# Tuning a minibinder against a bacterial thioredoxin

The target is a bacterial thioredoxin, a member of a family known for thiol–disulfide exchange. The binding site combines helical surface with neighbouring loops, offering both nonpolar side chains and exposed backbone groups.

Target sequence: MQDNVIIRCLKCGTKNRIPQQKLHGRSKCGKCGSLLDELIIACLKCGTKNRLSEERLHQKPVCGKCRSPLVVSQQKTKPLDVTDGSFAREVLASEISVLVDCWAPWCGPCRTLAPSIDELASDYASGVKVTKLNVDENPLTASQYGIHSIPTMLFFKEGKLVQRLTGTLPKEEIEKCLLSIIKTN

Starting binder, with 71 residues and two helices: QPKLNREQKLKVIRYLFRMHRSYLRQFRQENRYLMKQGSPRERREAHRAYREFKAEQRRVLRRQIRKVLNN

Modelled complex:
């Protein structure tokens, strides 16, 4: 089976399409010649981005800063749309912590925030479920959590709301709150 | 979602009216410069955009109320 993957060159940013079976080789960026066989994984404890060669993925890698084990995700994960009907199952009954991005189509600041939410969903896919709630279409859940301005982000741990952030915030501030709900000390 | 009794539905509907008033306020605050300090053309465009947003918010509110009542 000839599945291709797209890998962005870490040096120059050029996207390179290569066959999946060549991931074990030393494939190089077609533009700048830099090696492409590295993955970036965020540490669930401290947030440090760790570059891992394919070889190290099989060796129980640890974070270079805090030495915590790194959890390797096999797939990019996009935010999950949740509704009044699915909220209990997808958020309240979730075995991992959940971020809920409350938004509406008319909300310009919500669109500005969306790329940060997408990046966090991908970076932390193994440690948190990132979801989106359209408040125009889901009035019962919006009422239950008192959503009065958007964007609003709700942070759930073990089915309980533990933090709320309102407005457009830098990705780093959202990430700090996200890391605080992943940790289990 | 659990079924709501009449009193609970009225509480949600009261919330919806407050929420939509807050959204109208948010829109005005975000567009305050253009609505007050823009050129005559910019001011007309901003006020038209606000009227259209307000009309859309009324349509959304009606849909939400129906959804709550049909819970």
């Amino acid at each position: 089976m000839q599945d291709n993957v797209i890998i962005r060159c870490l040096k120059c940013g050029t996207k390179n399409r290569i066959p999946q079976q060549k991931l074990h080789g030393r494939s190089k960026c077609g533009k700048c010649g830099s090696l492409l066989d590295e993955l970036i994984i965020a540490c669930l404890k401290c947030g440090t981005k760790n570059r891992l060669s394919e070889e190290r993925l099989h060796q129980k890698p640890v974070c270079g800063k805090c030495r915590s084990p790194l959890v390797v995700s096999q797939q990019k994960t996009k935010p999950l749309d949740v509704t009044d009907g699915s909220f209990a199952r997808e958020v309240l009954a979730s075995e991992i912590s959940v971020l809920v991005d409350c938004w509406a189509p008319w909300c310009g600041p919500c669109r500005t925030l969306a790329p940060s939410i997408d990046e966090l969903a991908s970076d932390y896919a193994s440690g948190v479920k990132v979801t989106k709630l359209n408040v125009d279409e889901n009035p019962l859940t919006a009422s239950q959590y008192g959503i009065h301005s958007i964007p609003t982000m709700l942070f759930f741990k073990e089915g309980k709301l533990v933090q709320r952030l309102t407005g457009t915030l830098p990705k780093e501030e959202i990430e700090k709150c996200l890391l605080s709900i992943i940790k289990t000390n | 979602q659990p079924k709501l009794n009449r009193e609970q539905k009225l509480k949600v509907i009261r919330y919806l009216f407050r929420m939509h008033r807050s959204y109208l306020r948010q829109f005005r605050q975000e567009n305050r410069y253009l609505m007050k300090q823009g050129s005559p053309r910019e001011r007309r465009e901003a006020h038209r955009a606000y009227r259209e947003f307000k009309a859309e918010q009324r349509r959304v509110l009606r849909r939400q109320i129906r959804k709550v009542l049909n819970n």

The site takes in target residues Asp84 and Gly85, Trp106 to Pro109, and Val135 to Ile150. Every structure and binding outcome here comes from computation, with no experiment behind it.

## Variant 1

Q: How does Leu4→Lys, in the binder's opening loop, compare with the start?

A: Predicted affinity decreases. Leu4 only grazes target Leu140, and lysine finds no lasting partner. Binder Gln1 also loses its contacts with target Asp84, Leu140 and Thr141, so a charge here may unsettle the loop. The start remains the running best.

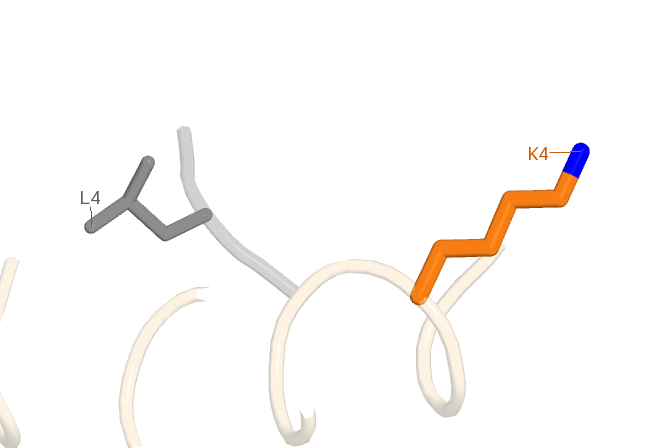
Leu4→Lys, with the old binder overlaid on the new pose, the old side chain gray and the new orange; target residues, blue elsewhere, are too distant to draw. These views use one predicted model apiece and draw its polar contacts as dashes; the discussion ignores those that don't recur across predictions.

## Variant 2

Q: What does Gln1→Phe do at the tip of the same loop?

A: It is predicted to be advantageous and becomes the running best. Gln1 lies against target Asp84 and Leu140 and hydrogen-bonds to Thr141. Phenylalanine gives up that bond and rests on Leu140, Thr141 and Gln144, while binder Val68 and Asn71 also reach Leu140. Better burial of this leucine may explain the gain.

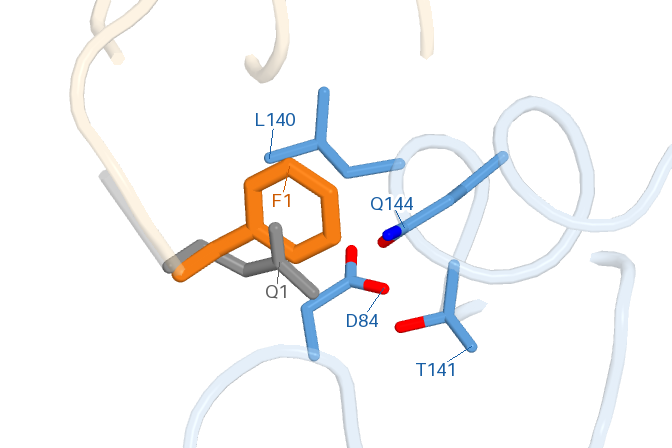
Gln1→Phe with target Asp84, Leu140, Thr141 and Gln144.

## Variant 3

Q: What follows when Glu45→Asp + Gln64→Asn shortens two side chains in helix 2?

A: Predicted affinity increases, and both changes are carried forward. Position 45 has no stable target contact in either form. Asn64 keeps glutamine's contact with target Pro139 and its bond to the Asp136 backbone, but drops the bond to Val135. Binder Gln57 and Arg63 gain hydrogen bonds to Asp136. The shorter amide may let the helix settle closer, though neither change is tested alone.

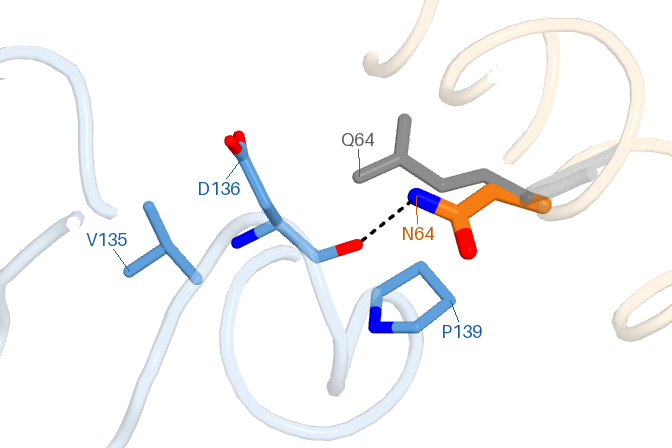
Gln64→Asn with target Val135, Asp136 and Pro139.

## Variant 4

Q: How does Leu16→Gly fare in helix 1?

A: The change is predicted to be damaging. Leu16 sits against target Pro139, whereas glycine has no side chain to cover that nonpolar ring and may also loosen the helix. Binder Phe1 loses a contact with target Asp84 too.

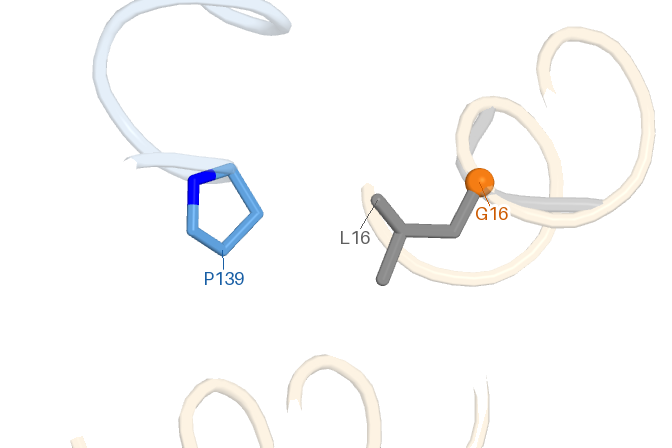
Leu16→Gly beside target Pro139.

## Variant 5

Q: What is the effect of Glu30→Leu, farther along helix 1?

A: It lowers predicted affinity. Glu30 hydrogen-bonds to the backbone of target Gly108 and touches Pro109; leucine holds neither contact. This edge of the site seems to suit a side chain that can accept a hydrogen bond.

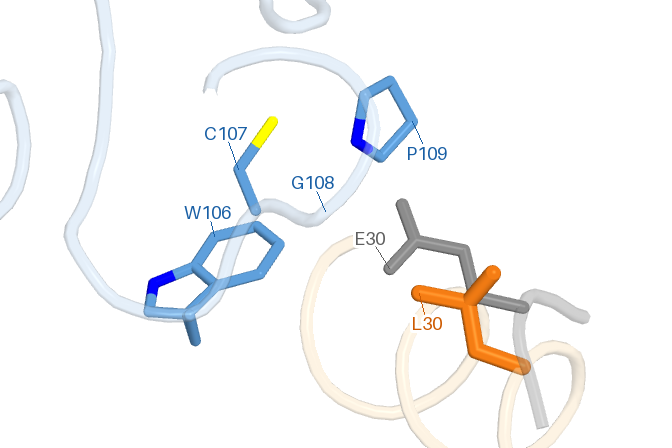
Glu30→Leu with target Trp106, Cys107, Gly108 and Pro109.

## Variant 6

Q: What happens with Asn71→Ser at the binder's C-terminus?

A: Predicted affinity falls. Both residues merely brush target Leu140. Binder Leu16 loses contact with target Pro139, but nothing at position 71 itself explains the result.

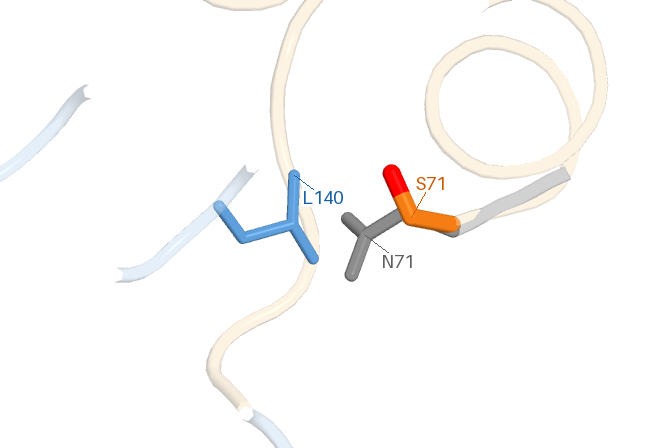
Asn71→Ser near target Leu140.

## Variant 7

Q: How does Tyr15→Phe + Asn71→Asp, in helix 1 and the tail, compare with the running best?

A: The pair is predicted to be damaging. The Tyr15 hydroxyl bonds to the backbone of target Ala142 and Ile147. Phenylalanine nestles against both and their neighbours but cannot make those bonds, and Asp71 loses the faint contact with target Leu140. The missing hydroxyl is a plausible cause, although changes at position 71 can be costly alone.

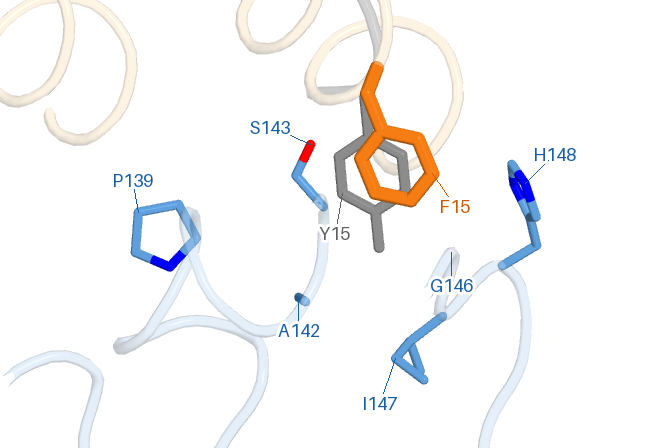
Tyr15→Phe among target Ala142, Ser143, Gly146, Ile147 and His148.

## Variant 8

Q: What does Phe53→His do in helix 2?

A: It is predicted to be tolerated, with no clear gain, so Phe53 stays. Either ring lies against target Trp106, and with histidine, binder Phe27 joins in. A compact, more polar ring can apparently do the same job.

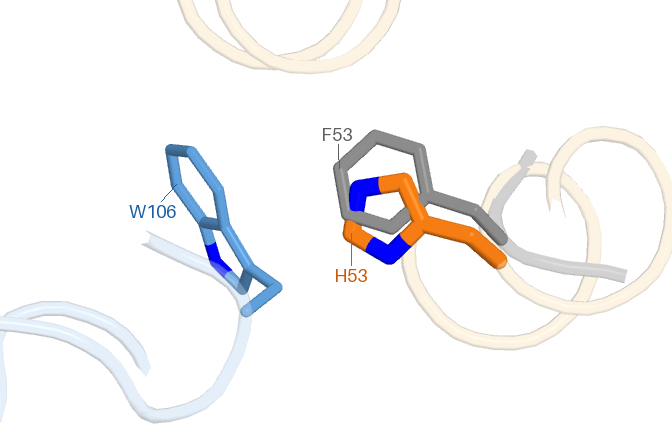
Phe53→His beside target Trp106.

## Variant 9

Q: What comes of Val12→Arg + Phe53→Leu, one change in each helix?

A: Predicted affinity decreases. Val12 rests on target Ser143; arginine hydrogen-bonds to that serine and the Leu140 backbone and reaches Gln144. However, binder Tyr15 loses its hold on target Ala142. Leu53 still meets target Trp106, though without an aromatic face. Crowding by arginine or loss of the ring could each be responsible.

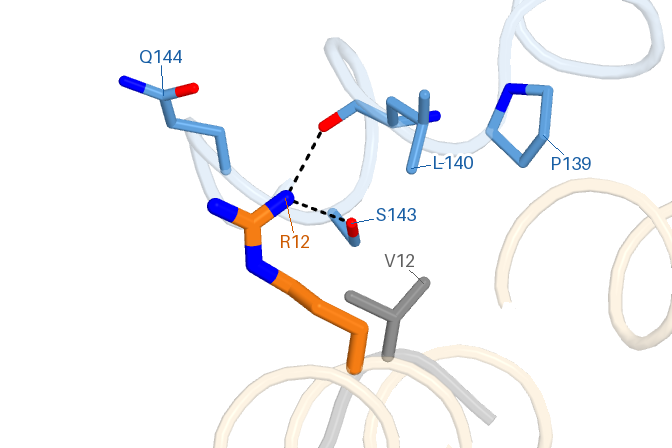
Val12→Arg with target Pro139, Leu140, Ser143 and Gln144.

## Variant 10

Q: How does Phe1→Trp + Lys67→Glu, in the opening loop and helix 2, turn out?

A: Together they reduce predicted affinity. Tryptophan keeps phenylalanine's contacts and adds hydrogen bonds to target Thr141 and the Asp84 backbone. Glu67, however, loses lysine's bond to the target Glu137 backbone and most of its contact with Pro139. A negative charge near the acidic Asp136 and Glu137 may outweigh the added bonds, but the two effects cannot be separated.

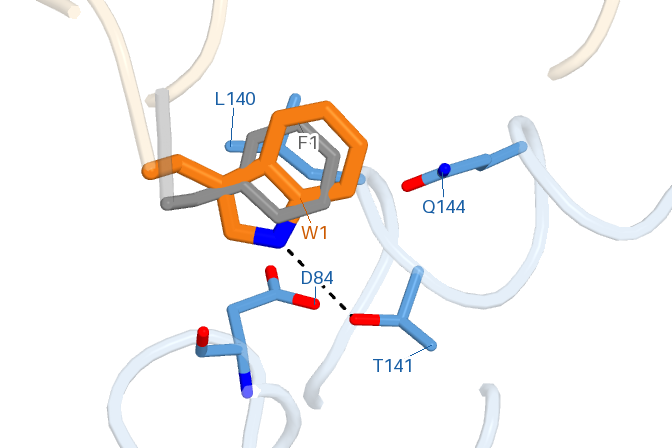
Phe1→Trp with target Asp84, Leu140, Thr141 and Gln144.

## Variant 11

Q: What happens when Phe53→Tyr adds a hydroxyl to this helix 2 ring?

A: Predicted affinity drops sharply. The ring still meets target Trp106, but binder Tyr15 and Gln26 lose backbone bonds to target Ala142 and Ile150, and binder Tyr23 leaves target Val135. Since histidine is tolerated, the likelier problem is extra length shifting the binder, rather than polarity alone.

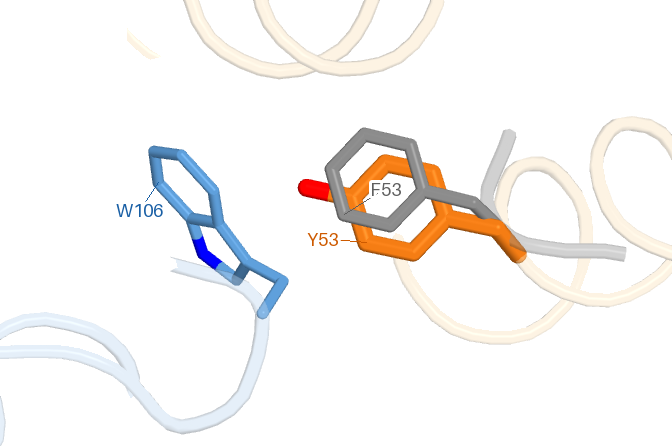
Phe53→Tyr beside target Trp106.

## Variant 12

Q: How does Leu4→Met fare in the opening loop?

A: Predicted affinity is about unchanged, and Leu4 is kept. Methionine, like leucine, only skims target Leu140. Set beside the lysine result, this suggests that the position prefers a nonpolar side chain despite making little direct contact.

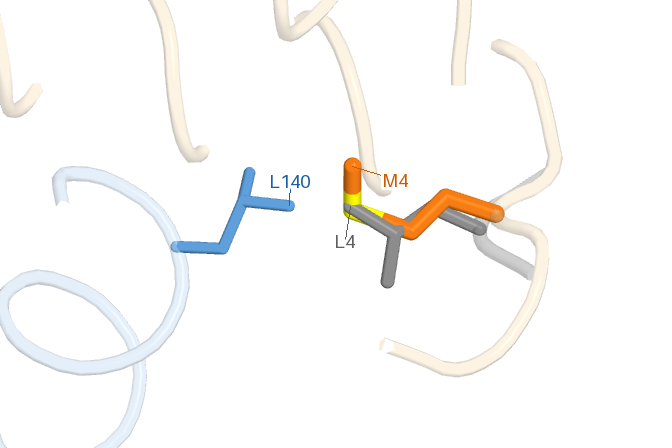
Leu4→Met near target Leu140.

## Variant 13

Q: What does Asn71→Glu do at the C-terminus?

A: It is predicted to be damaging. Glutamate makes fuller contact with target Leu140 than asparagine does, while binder Phe1 loses target Gln144. A charge beside the leucine may be unfavorable, but neutral serine also costs predicted affinity, so charge cannot fully explain the preference for asparagine.

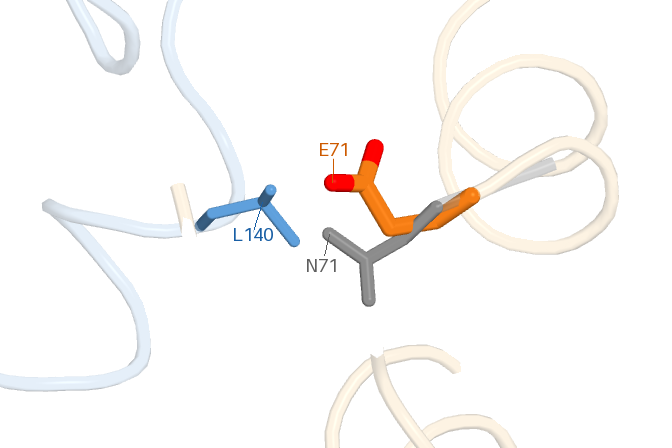
Asn71→Glu near target Leu140.

## Variant 14

Q: What is the result of Glu30→Gly + Asn64→His, in helices 1 and 2?

A: There is a large decrease in predicted affinity. Glycine gives up glutamate's contacts with target Gly108 and Pro109. His64 retains the bond to the target Asp136 backbone and the Pro139 contact, but also presses against Asp136, whose bond with binder Gln57 disappears. The bulkier ring may displace Gln57 while glycine weakens helix 1; their shares are unknown.

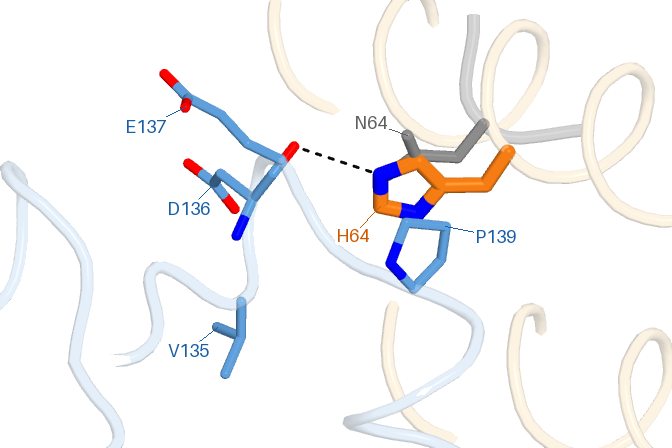
Asn64→His with target Val135, Asp136, Glu137 and Pro139.

## Variant 15

Q: How does Gln57→Val in helix 2 affect the design?

A: It is predicted to be severely damaging. Gln57 hydrogen-bonds to target Asp136, whereas short, nonpolar valine makes no lasting contact. Binder Leu16 and Tyr23 also come away from target Pro139 and Val135, suggesting that this bond helps position both helices.

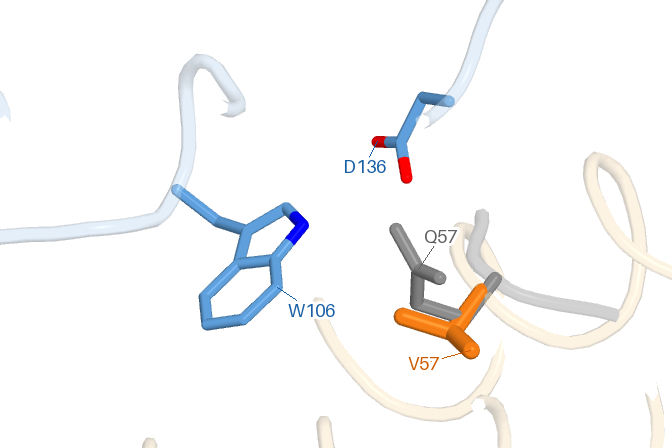
Gln57→Val with target Trp106 and Asp136.

## Variant 16

Q: What follows from Val12→Leu in helix 1?

A: Predicted affinity decreases steeply. Valine lies on target Ser143, while leucine meets Leu140 instead. Binder Phe1 loses target Gln144, and binder Leu16 loses target Pro139. The space seems suited to a small side chain, which also fits the variant containing Arg12.

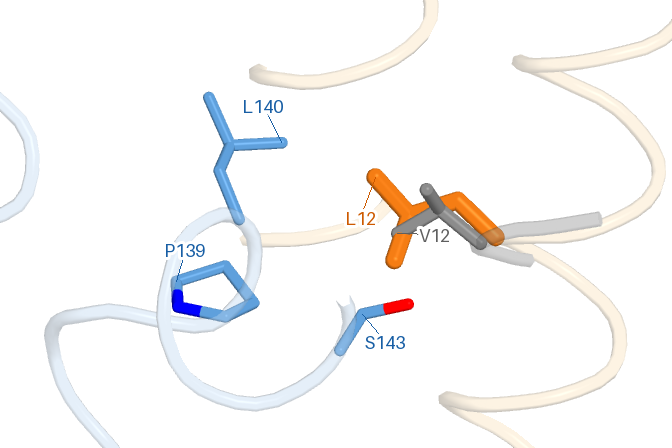
Val12→Leu with target Pro139, Leu140 and Ser143.

## Variant 17

Q: What does Met19→Ala do in the middle of helix 1?

A: Predicted affinity increases, making this the running best. Methionine leans on target His148, while alanine scarcely reaches it or Ile147. Binder Arg18 now rests against His148, Ser22 bonds to its backbone, and Tyr15 gains target Gly146 while losing its bond to Ala142. Removing bulk probably lets these neighbours approach the target loop.

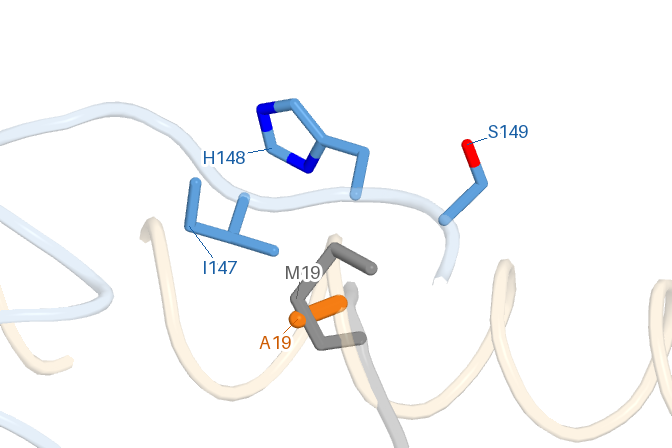
Met19→Ala with target Ile147, His148 and Ser149.

## Variant 18

Q: How does Phe1→Asp + Arg18→Glu, in the opening loop and helix 1, compare?

A: The pair is predicted to be tolerated, and the running best stands. Asp1 trades phenylalanine's packing on target Asp84 and Leu140 for a like charge near Asp84, and Glu18 keeps little of arginine's contact with target His148. Binder Pro2 moves onto Leu140 and may compensate, but the contacts do not fully explain the even result.

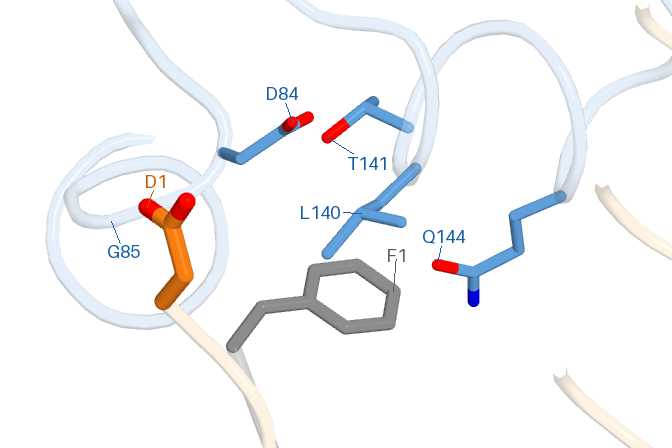
Phe1→Asp with target Asp84, Gly85, Leu140, Thr141 and Gln144.

## What this target wants from a binder

The best design overall is variant 17, carrying Gln1→Phe + Met19→Ala + Glu45→Asp + Gln64→Asn. Its predicted affinity is far above the start's, and its interface is modelled with confidence.

Final sequence: FPKLNREQKLKVIRYLFRAHRSYLRQFRQENRYLMKQGSPRERRDAHRAYREFKAEQRRVLRRNIRKVLNN

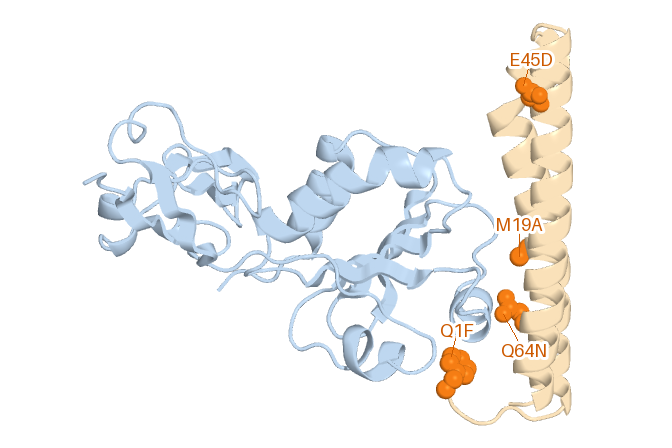
The final complex, with the target pale blue, the binder pale orange and side chains that differ from the start as orange spheres.

On binder helix 1, the predictions favor small side chains at Val12 and Ala19, with nonpolar Leu16 covering target Pro139. Tyr15, Ser22, Tyr23 and Gln26 supply hydrogen bonds to the backbone of the target's Ile147 to Ile150 loop, though only Tyr15 is varied, and never alone. Near target Pro109, glutamate is preferred to leucine at binder position 30.

On helix 2, they favor phenylalanine or histidine at position 53 against target Trp106. The acidic target loop at Asp136 and Glu137 is met by amides at Gln57 and Asn64 and positive charges at Arg63 and Lys67. Around target Leu140, they favor a nonpolar binder residue 4, asparagine at 71, and phenylalanine over glutamine at 1, although that ring appears replaceable.

The predictions argue most strongly against tyrosine at 53, leucine at 12, valine at 57, and glycine at 30 combined with histidine at 64. Extra contacts at one position do not guarantee higher predicted affinity, so judge each side chain also by whether its neighbours keep their hold on the target.